Engineer: What is the target?

Analyst: A fimbrial-type adhesion domain-containing protein from Gammaproteobacteria. The site is a face of strands, bordered by loops and a short helical turn. Computation, rather than experiment, supplies every structure and binding outcome here.

Engineer: The target sequence is: MSRTRASAAPQRGRAIALCMILLPWPWSALADGVVDLAGSVRPGTCEVHTEDQAKRVDLPRVQLHVIGAATGVVAATALDWEFRLVNCRGVRRVALVFAGPPHAAGQPQYANHGTATGVSLHLVEQGSEAVMPAAGHHASLAVASGAATYQGRSYFYRHNGSPLQHGSFKSAATVVVTYD

The starting antibody Fv is: VH: QVQLTESGPGLVAPSQSLSITCTVSGFGFFASGAHWVRQPPGKGLEWLVVILSNGKKNYNSALKSRLSISKDNSKSQVFLKMNSLQTDDTAMYYCARGPSMKYWGQGTTLTVSS VL: DIELTQSPATLSVTPGDSVSLSCRASQSVDNELHWYQQKSHESPRLLIKYISTLNSGIPSRFSGSGSGTDFTLSINSVETEDFGMYFCQQDLSYPRTFGGGTKLEIK

The predicted pose of the binder on its target:
């Protein structure tokens, strides 16, 4: 939720009435953000579901006070996503490797390439909440009836060593699919 | 929990246009396509249109000339417009999310009557 | 468009019976066939995705089978809460399409 603030004109010149823009209560928010998930599948065994082939996850607008000051996962920002393989033939399991540019060396969070500061992207598996490190996360899926689905979850992650400032949020992950 | 809520005009005269809105609320937004499906009274389900997470759109072939779909991510809303309404467009209109359409709204009824 | 034909149109059973509902596609839908339940005055509910994978929270008495053009939804020991409409839906190509439905009703 985003608001525009304008200064109330003091009792100065009358012509300044045109400069008075009603300011709603000042809210600062992360602008609309996107996460691109790009997949690569070896030919001939499975297909990426048509809706997942060039997946772009539109993140909700989040006010900065929801992010807060404490380092860590911002639970209120949970977003579930799936990556689906379909029409699999002759394979019982698939291996997935998720990776992308890290926020910082040795940390599992994915970098924000947008203009917002103090936040990054944190990915986990649904259910287990196992961390999906940006350096590489390996998963194995059983194929059932020619399909396999990876269920992930994203959060914003607050890094209190940096100022929290509104702006755009853009992150990216890749997934490579291989077969057993 | 993700909730989907449809809102629309209820009763419309023939030849007018339908505008209905699907609003998503709750934690754990599902990053998937948004679908519209209708169900005439006492009949089956008819798929209308989808807008995918990347903005691509696909339409019911028979209704394509009368349908449009758009979204506003800042409001978590998806919009359906249908032009040139006729009495046989009377139906329950649902929004559903995901390619498997796991999450469904309660639906909003449209009656097209003179 | 891929047409889905469900049979029978109506199936009358007693609680405790085991039943099978059929869905036939006009052309192959590979593995992209889903099943929905709709009770009176409710929204559709996803039961089974990709032929045989139960959606979360769906009782194990439901199962799905088939391939290509012929698919079956089975309910082992029908319970009173299972009465309602059942629809198959294909996800292979656009436009997405639903079958005409099978009504499961108490005998």
């Amino acid at each position: 939720m985003s608001r525009t603030r304008a200064s109330a004109a003091p009792q100065r010149g009358r012509a300044i009435a045109l400069c008075m823009i009603l300011l709603p209560w000042p809210w600062s928010a992360l602008a609309d953000g996107v996460v691109d998930l790009a997949g690569s599948v070896r030919p001939g065994t499975c297909e990426v579901h048509t809706e997942d082939q060039a997946k772009r996850v539109d993140l909700p607008r989040v006010q900065l006070h929801v992010i807060g000051a404490a380092t860590g996962v911002v639970a209120a920002t949970a977003l579930d996503w799936e990556f689906r393989l379909v029409n699999c033939r002759g394979v019982r399991r698939v291996a997935l490797v998720f990776a992308g540019p890290p926020h910082a060396a040795g940390q599992p969070q994915y970098a924000n390439h947008g203009t917002a500061t103090g936040v990054s992207l944190h990915l986990v598996e649904q259910g287990s909440e196992a961390v999906m490190p940006a350096a590489g996360h390996h998963a194995s899926l059983a194929v059932a009836s020619g399909a396999a689905t990876y269920q992930g979850r994203s959060y914003f992650y607050r890094h209190n060593g940096s100022p929290l400032q509104h702006g755009s949020f853009k992150s990216a992950a890749t997934v490579v699919v291989t077969y057993d | 929990q993700v909730q989907l809520t449809e809102s629309g005009p209820g009763l419309v005269a023939p030849s007018q246009s339908l505008s209905i809105t699907c609003t998503v609320s709750g934690f754990g937004f599902f990053a998937s396509g948004a679908h519209w499906v209708r169900q005439p009274p006492g009949k089956g389900l008819e798929w209308l249109v989808v807008i995918l997470s990347n903005g691509k759109k696909n339409y019911n072939s028979a209704l394509k000339s009368r349908l449009s779909i758009s979204k506003d991510n800042s409001k978590s809303q998806v919009f359906l417009k249908m032009n040139s309404l006729q009495t046989d467009d009377t139906a329950m209109y649902y929004c559903a999310r995901g390619p498997s359409m796991k999450y469904w709204g309660q639906g909003t009824t449209l009656t097209v009557s003179s | 468009d891929i047409e889905l034909t469900q049979s029978p149109a109506t199936l009358s059973v007693t609680p405790g019976d085991s039943v099978s509902l059929s869905c036939r596609a006009s052309q192959s839908v590979d593995n992209e066939l889903h099943w929905y339940q709709q009770k009176s005055h409710e929204s559709p509910r996803l039961l089974i995705k990709y032929i045989s994978t139960l959606n979360s929270g769906i009782p194990s008495r439901f199962s799905g089978s088939g391939s290509g053009t012929d698919f079956t939804l089975s309910i082992n020991s029908v319970e009173t809460e299972d009465f309602g409409m059942y629809f198959c839906q294909q996800d292979l190509s656009y436009p997405r399409t639903f079958g005409g439905g099978t009504k499961l009703e108490i005998k």

Analyst: Numbering runs sequentially along each chain, not by an antibody scheme. Binder residues carry VH or VL; the rest belong to the target.

Engineer: What do VH phenylalanine 29 to tyrosine and VL leucine 92 to serine together do to affinity?

Analyst: They reduce predicted affinity, so the start remains the baseline. In CDR-H1, VH Tyr29 lies against Asp80, whereas the phenylalanine lay against Pro60, which VH Phe30 now covers. In CDR-L3, VL Ser92 loses the leucine's faint contact with Asn87. Either substitution could be responsible.

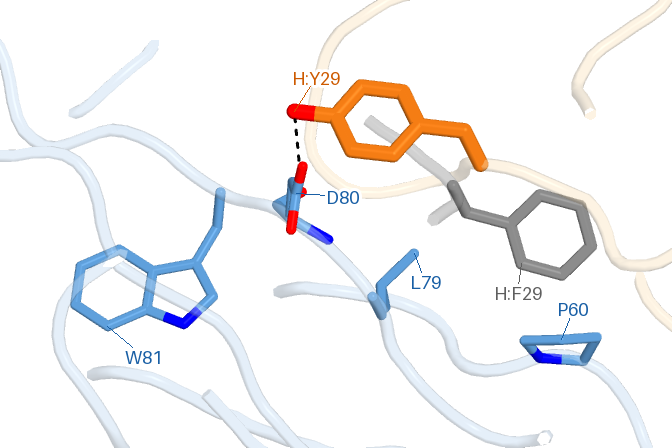
VH phenylalanine 29 to tyrosine near Pro60 and Asp80, with the old side chain gray, the new orange and target residues blue. Each close-up shows one of several predicted models, with close polar atoms joined by dashes; the text counts only contacts that most of the models share.

Engineer: Would a variant with VH proline 99 to tyrosine lose grip?

Analyst: No, its predicted grip tightens, and it becomes the baseline. The CDR-H3 proline rested against Arg84. Tyrosine reaches Trp81, Glu82 and Arg84, and hydrogen bonds to Lys55 and the Glu82 backbone. A broad ring with a polar tip seems suited to this mixed aromatic and charged patch. The pose also shifts, and VL Asp30 loses its salt bridge to Arg89.

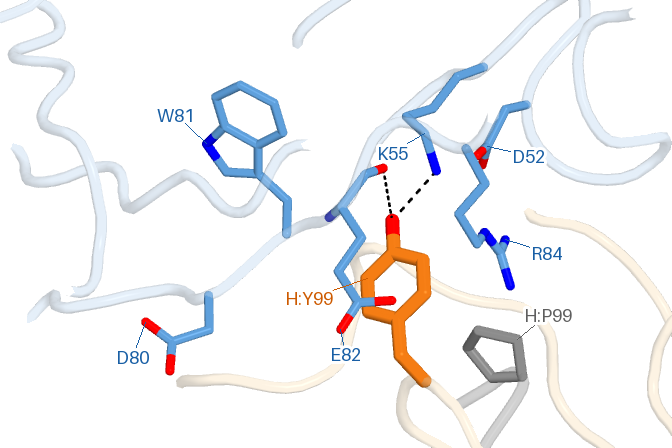
VH proline 99 to tyrosine near Lys55, Trp81, Glu82 and Arg84, with the old binder laid onto the new pose.

Engineer: With VH glycine 33 to glutamine, would the binder hold more firmly?

Analyst: No, far less firmly by prediction, so glycine stays. It only grazes Glu51 from CDR-H1, yet the variant has no reliable docking arrangement. There may be little room for a side chain, or the loop may need glycine's backbone freedom.

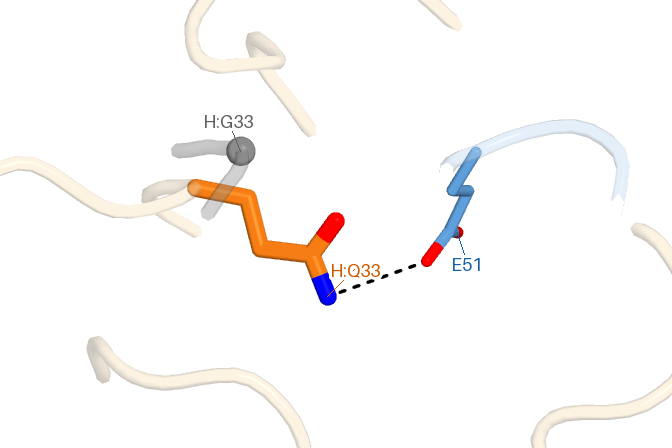
VH glycine 33 to glutamine near Glu51.

Engineer: How would VH glycine 33 to asparagine with VH tyrosine 99 to lysine change engagement?

Analyst: Predicted engagement weakens sharply, and neither is kept. The complex cannot be placed with confidence. Asparagine adds bulk near Glu51, while lysine removes the ring and could bring positive charge near Lys55 and Arg84. Their effects cannot be separated.

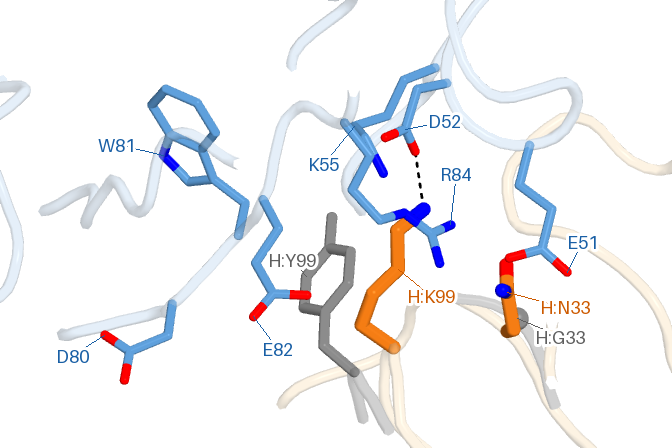
VH glycine 33 to asparagine and VH tyrosine 99 to lysine near Glu51, Lys55, Trp81 and Arg84.

Engineer: What does VH asparagine 54 to proline do to affinity?

Analyst: It leaves predicted affinity about the same, and the baseline stands. This CDR-H2 position trades a hydrogen bond to the Ala54 backbone for packing against Ala54 and Arg56. That bond appears dispensable.

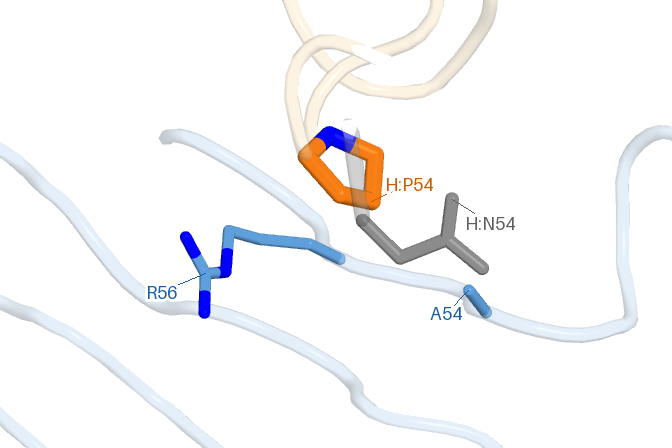
VH asparagine 54 to proline near Ala54 and Arg56.

Engineer: Would grip loosen with VH leucine 52 to phenylalanine and VL tyrosine 50 to valine?

Analyst: Yes, greatly in the prediction, with no dependable pose, so both are dropped. In the baseline, VH Leu52 sits against Glu51, while VL Tyr50 in CDR-L2 hydrogen bonds to Glu82 and covers Glu82 and Arg84. Phenylalanine might crowd its spot, and valine lacks both ring and hydroxyl. Either could matter.

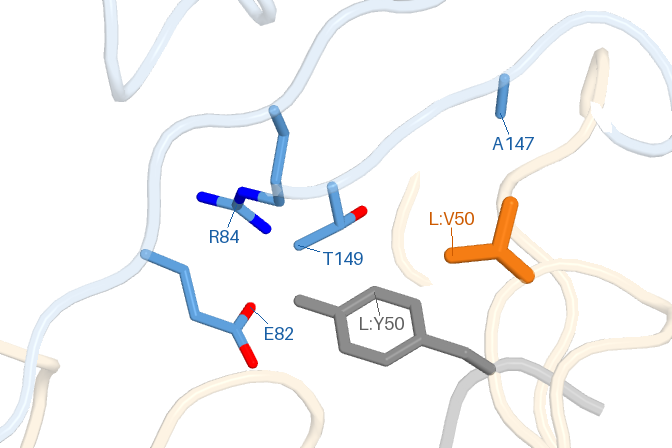
VL tyrosine 50 to valine near Glu82 and Arg84.

Engineer: Would VH tyrosine 99 to glutamine plus VL asparagine 31 to isoleucine give a firmer hold?

Analyst: No, the predicted hold is far weaker, and the baseline stays. No trustworthy pose emerges. Glutamine can hydrogen bond but offers no ring to Trp81 and Arg84. VL Asn31 in CDR-L1 meets Ala147 and bonds backbone to backbone with Ser145, which branched isoleucine might disturb.

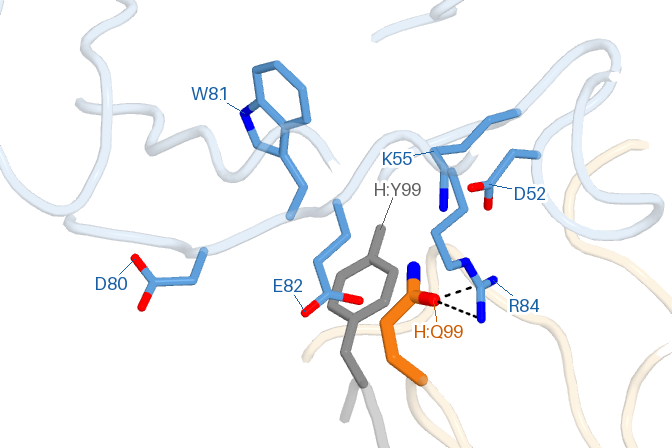
VH tyrosine 99 to glutamine near Lys55, Trp81, Glu82 and Arg84.

Engineer: How do VH alanine 31 to methionine and VH asparagine 54 to glycine affect engagement?

Analyst: Predicted engagement is essentially unchanged, and neither carries forward. The CDR-H1 alanine touches Val57 and Trp81; methionine keeps only Val57. VH Gly54 gives up the bond to Ala54 and just brushes Arg56, while VL Asp91 loses a salt bridge to Arg84. Those losses seem tolerable.

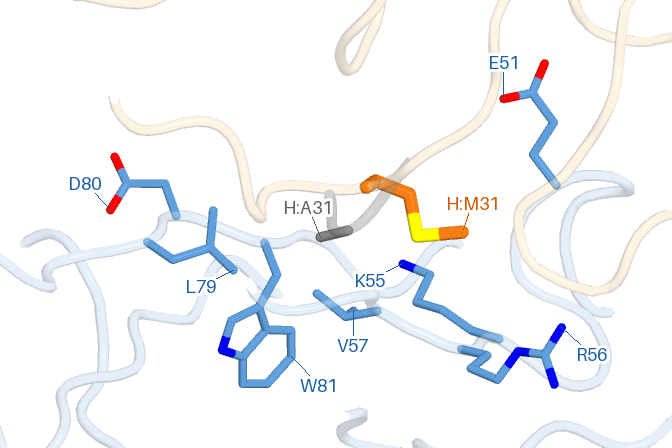
VH alanine 31 to methionine near Val57 and Trp81.

Engineer: What happens to affinity with VH phenylalanine 29 to tyrosine and VH alanine 31 to glycine?

Analyst: Predicted affinity rises, and both enter the baseline. VH Phe29 now barely reaches Leu79, whereas tyrosine settles against Asp80. Glycine trades packing on Val57 and Trp81 for glancing contacts with Glu51, Lys55 and Val57, perhaps letting the loop adjust. The same tyrosine appeared in a poorer variant with another partner and baseline, so neither substitution earns sole credit.

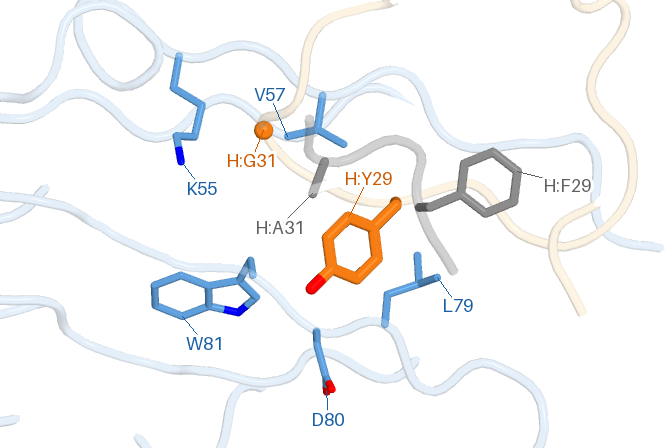
VH phenylalanine 29 to tyrosine and VH alanine 31 to glycine near Val57, Asp80 and Trp81.

Engineer: Would VH asparagine 54 to tyrosine cost any grip?

Analyst: Yes, predicted grip loosens, so asparagine stays. Tyrosine replaces the Ala54 backbone bond with a hydrogen bond to Asp36 and lies along Ala54, Lys55 and Arg56. However, framework VH Lys71 loses its salt bridge to Asp58. Since proline and glycine are tolerated here, the ring's bulk may be the problem.

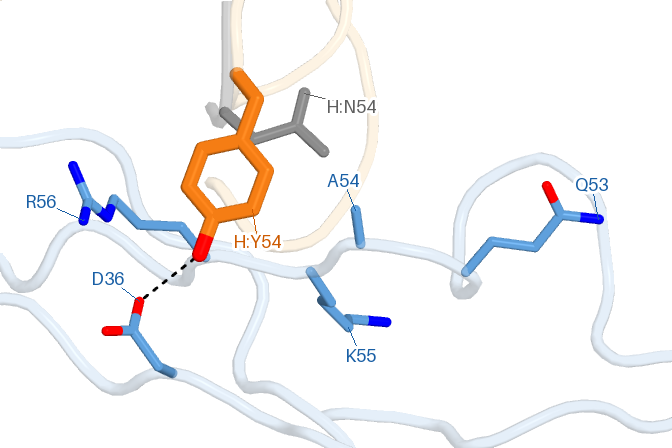
VH asparagine 54 to tyrosine near Asp36, Ala54, Lys55 and Arg56.

Engineer: Would the binder hold more firmly with VH serine 53 to threonine?

Analyst: No, about as firmly by prediction, and serine remains. Both hydroxyl-bearing CDR-H2 residues lean on Arg56 and hydrogen bond to its backbone. Nearby changes may cancel: VH Gly31 gains a backbone bond to Lys55, while VH Tyr29 leaves Asp80 and VH Asn54 loses its bond.

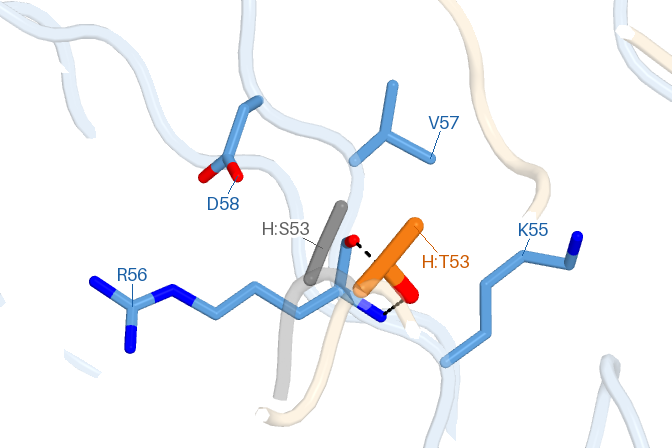
VH serine 53 to threonine near Arg56.

Engineer: How would VH glycine 28 to isoleucine with VH tyrosine 99 to phenylalanine change engagement?

Analyst: It weakens drastically in the prediction, leaving the pose uncertain and the baseline in place. Phenylalanine keeps the ring but lacks the hydroxyl for hydrogen bonding near Lys55 and Glu82. VH Gly28 skims Pro60 and Leu79, and isoleucine could strain its loop, so the hydroxyl's importance remains an inference.

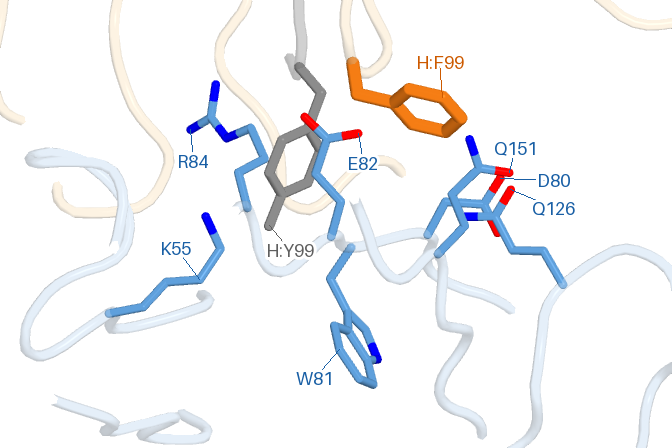
VH tyrosine 99 to phenylalanine near Lys55, Trp81, Glu82 and Arg84.

Engineer: What does VL glutamate 32 to glutamine do to affinity?

Analyst: It raises predicted affinity, giving a new baseline. Both CDR-L1 residues hydrogen bond to His49 and nestle against His49 and Val86, but a neutral amide is probably easier to bury beside valine. Elsewhere, framework VH Asn73 gains a backbone bond to Arg61 and VL Tyr50 reaches Thr149, while CDR-L3 loses contacts with Thr50 and Arg84.

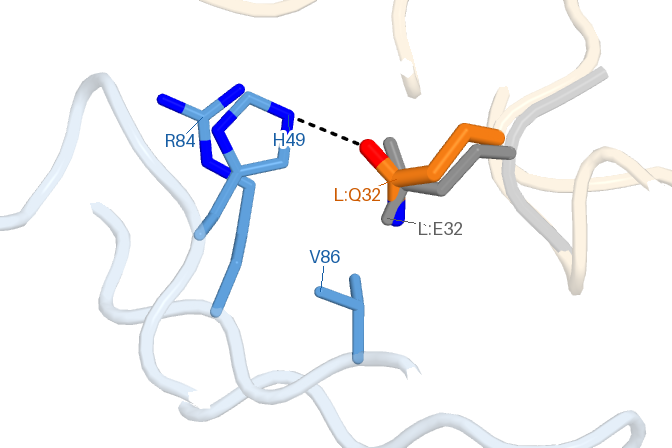
VL glutamate 32 to glutamine near His49 and Val86.

Engineer: Would a variant with VH glycine 31 to aspartate and VL aspartate 30 to isoleucine lose grip?

Analyst: Yes, its predicted grip loosens, and neither is retained. Glycine only skirts the stretch around Asp58; aspartate puts a like charge beside it. VL Ile30 packs against Val86, Asn87 and Gly146 but forfeits the hydrogen bond to the Asn87 backbone, and VL Asn31 loses its bond to Ser145. Repulsion and lost bonds could both contribute.

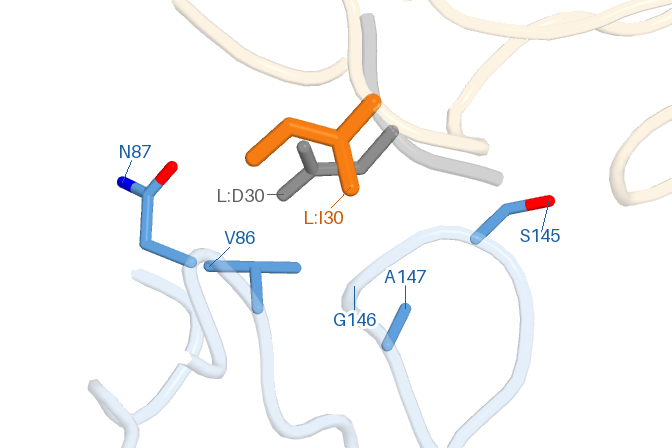
VL aspartate 30 to isoleucine near Val86, Asn87 and Gly146.

Engineer: Would VH phenylalanine 27 to asparagine with VH methionine 101 to leucine hold the target more firmly?

Analyst: Yes, more firmly by prediction, and both are kept. In CDR-H1, VH Asn27 gives up the ring's packing on Ala76 and only brushes Pro60 and Arg61. Neither residue at VH 101 in CDR-H3 steadily touches the target. VH Tyr99 gains packing on Lys55, but the contacts do not clearly explain the improvement.

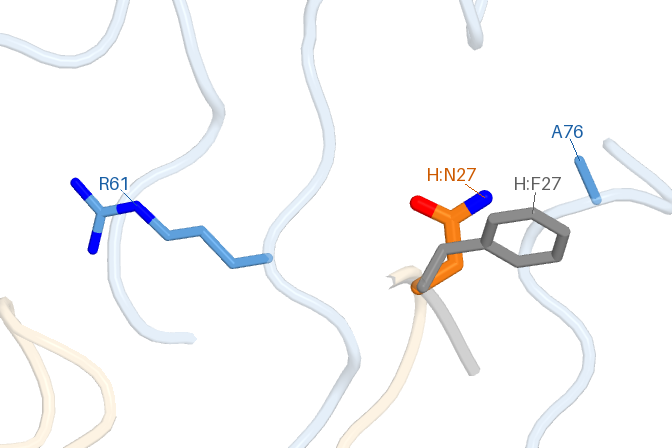
VH phenylalanine 27 to asparagine near Arg61 and Ala76.

Engineer: Which design is best overall?

Analyst: That last variant, which has a confidently modelled interface and is predicted to bind far better than the start. Its sequence is: VH: QVQLTESGPGLVAPSQSLSITCTVSGNGYFGSGAHWVRQPPGKGLEWLVVILSNGKKNYNSALKSRLSISKDNSKSQVFLKMNSLQTDDTAMYYCARGYSLKYWGQGTTLTVSS VL: DIELTQSPATLSVTPGDSVSLSCRASQSVDNQLHWYQQKSHESPRLLIKYISTLNSGIPSRFSGSGSGTDFTLSINSVETEDFGMYFCQQDLSYPRTFGGGTKLEIK

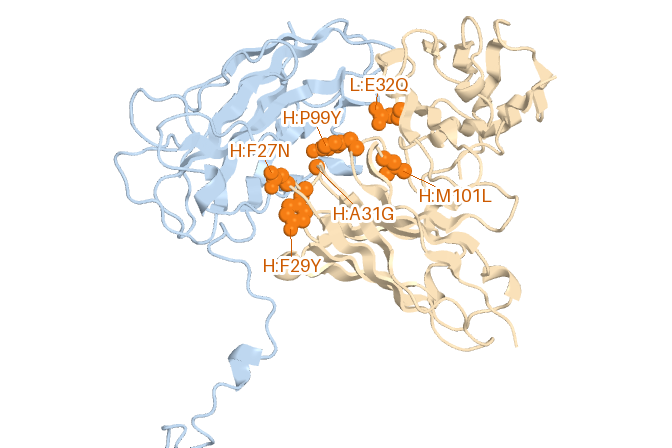
The final complex, with the target pale blue, the binder pale orange and side chains that differ from the start as orange spheres.

Engineer: What does this target want from a binder?

Analyst: The predictions favor tyrosine at VH 99, spanning Lys55, Trp81, Glu82 and Arg84, with VL Tyr50 alongside, and neutral, polar VL Gln32 at His49 and Val86. VH Leu52 and VL Tyr94 meet Glu51, VH Tyr29 covers Asp58 and Pro60, and VH 53 suits a small hydroxyl side chain. VL Asp30 and VL Asn31 bond to the target's loop backbones.

They disfavor replacing glycine at VH 33 or putting a large ring at VH 54. Less certainly, because the evidence comes from paired substitutions, they argue against negative charge at VH 31, branched hydrophobic residues at VH 28, VL 30 or VL 31, and giving up VH Tyr99 or VL Tyr50.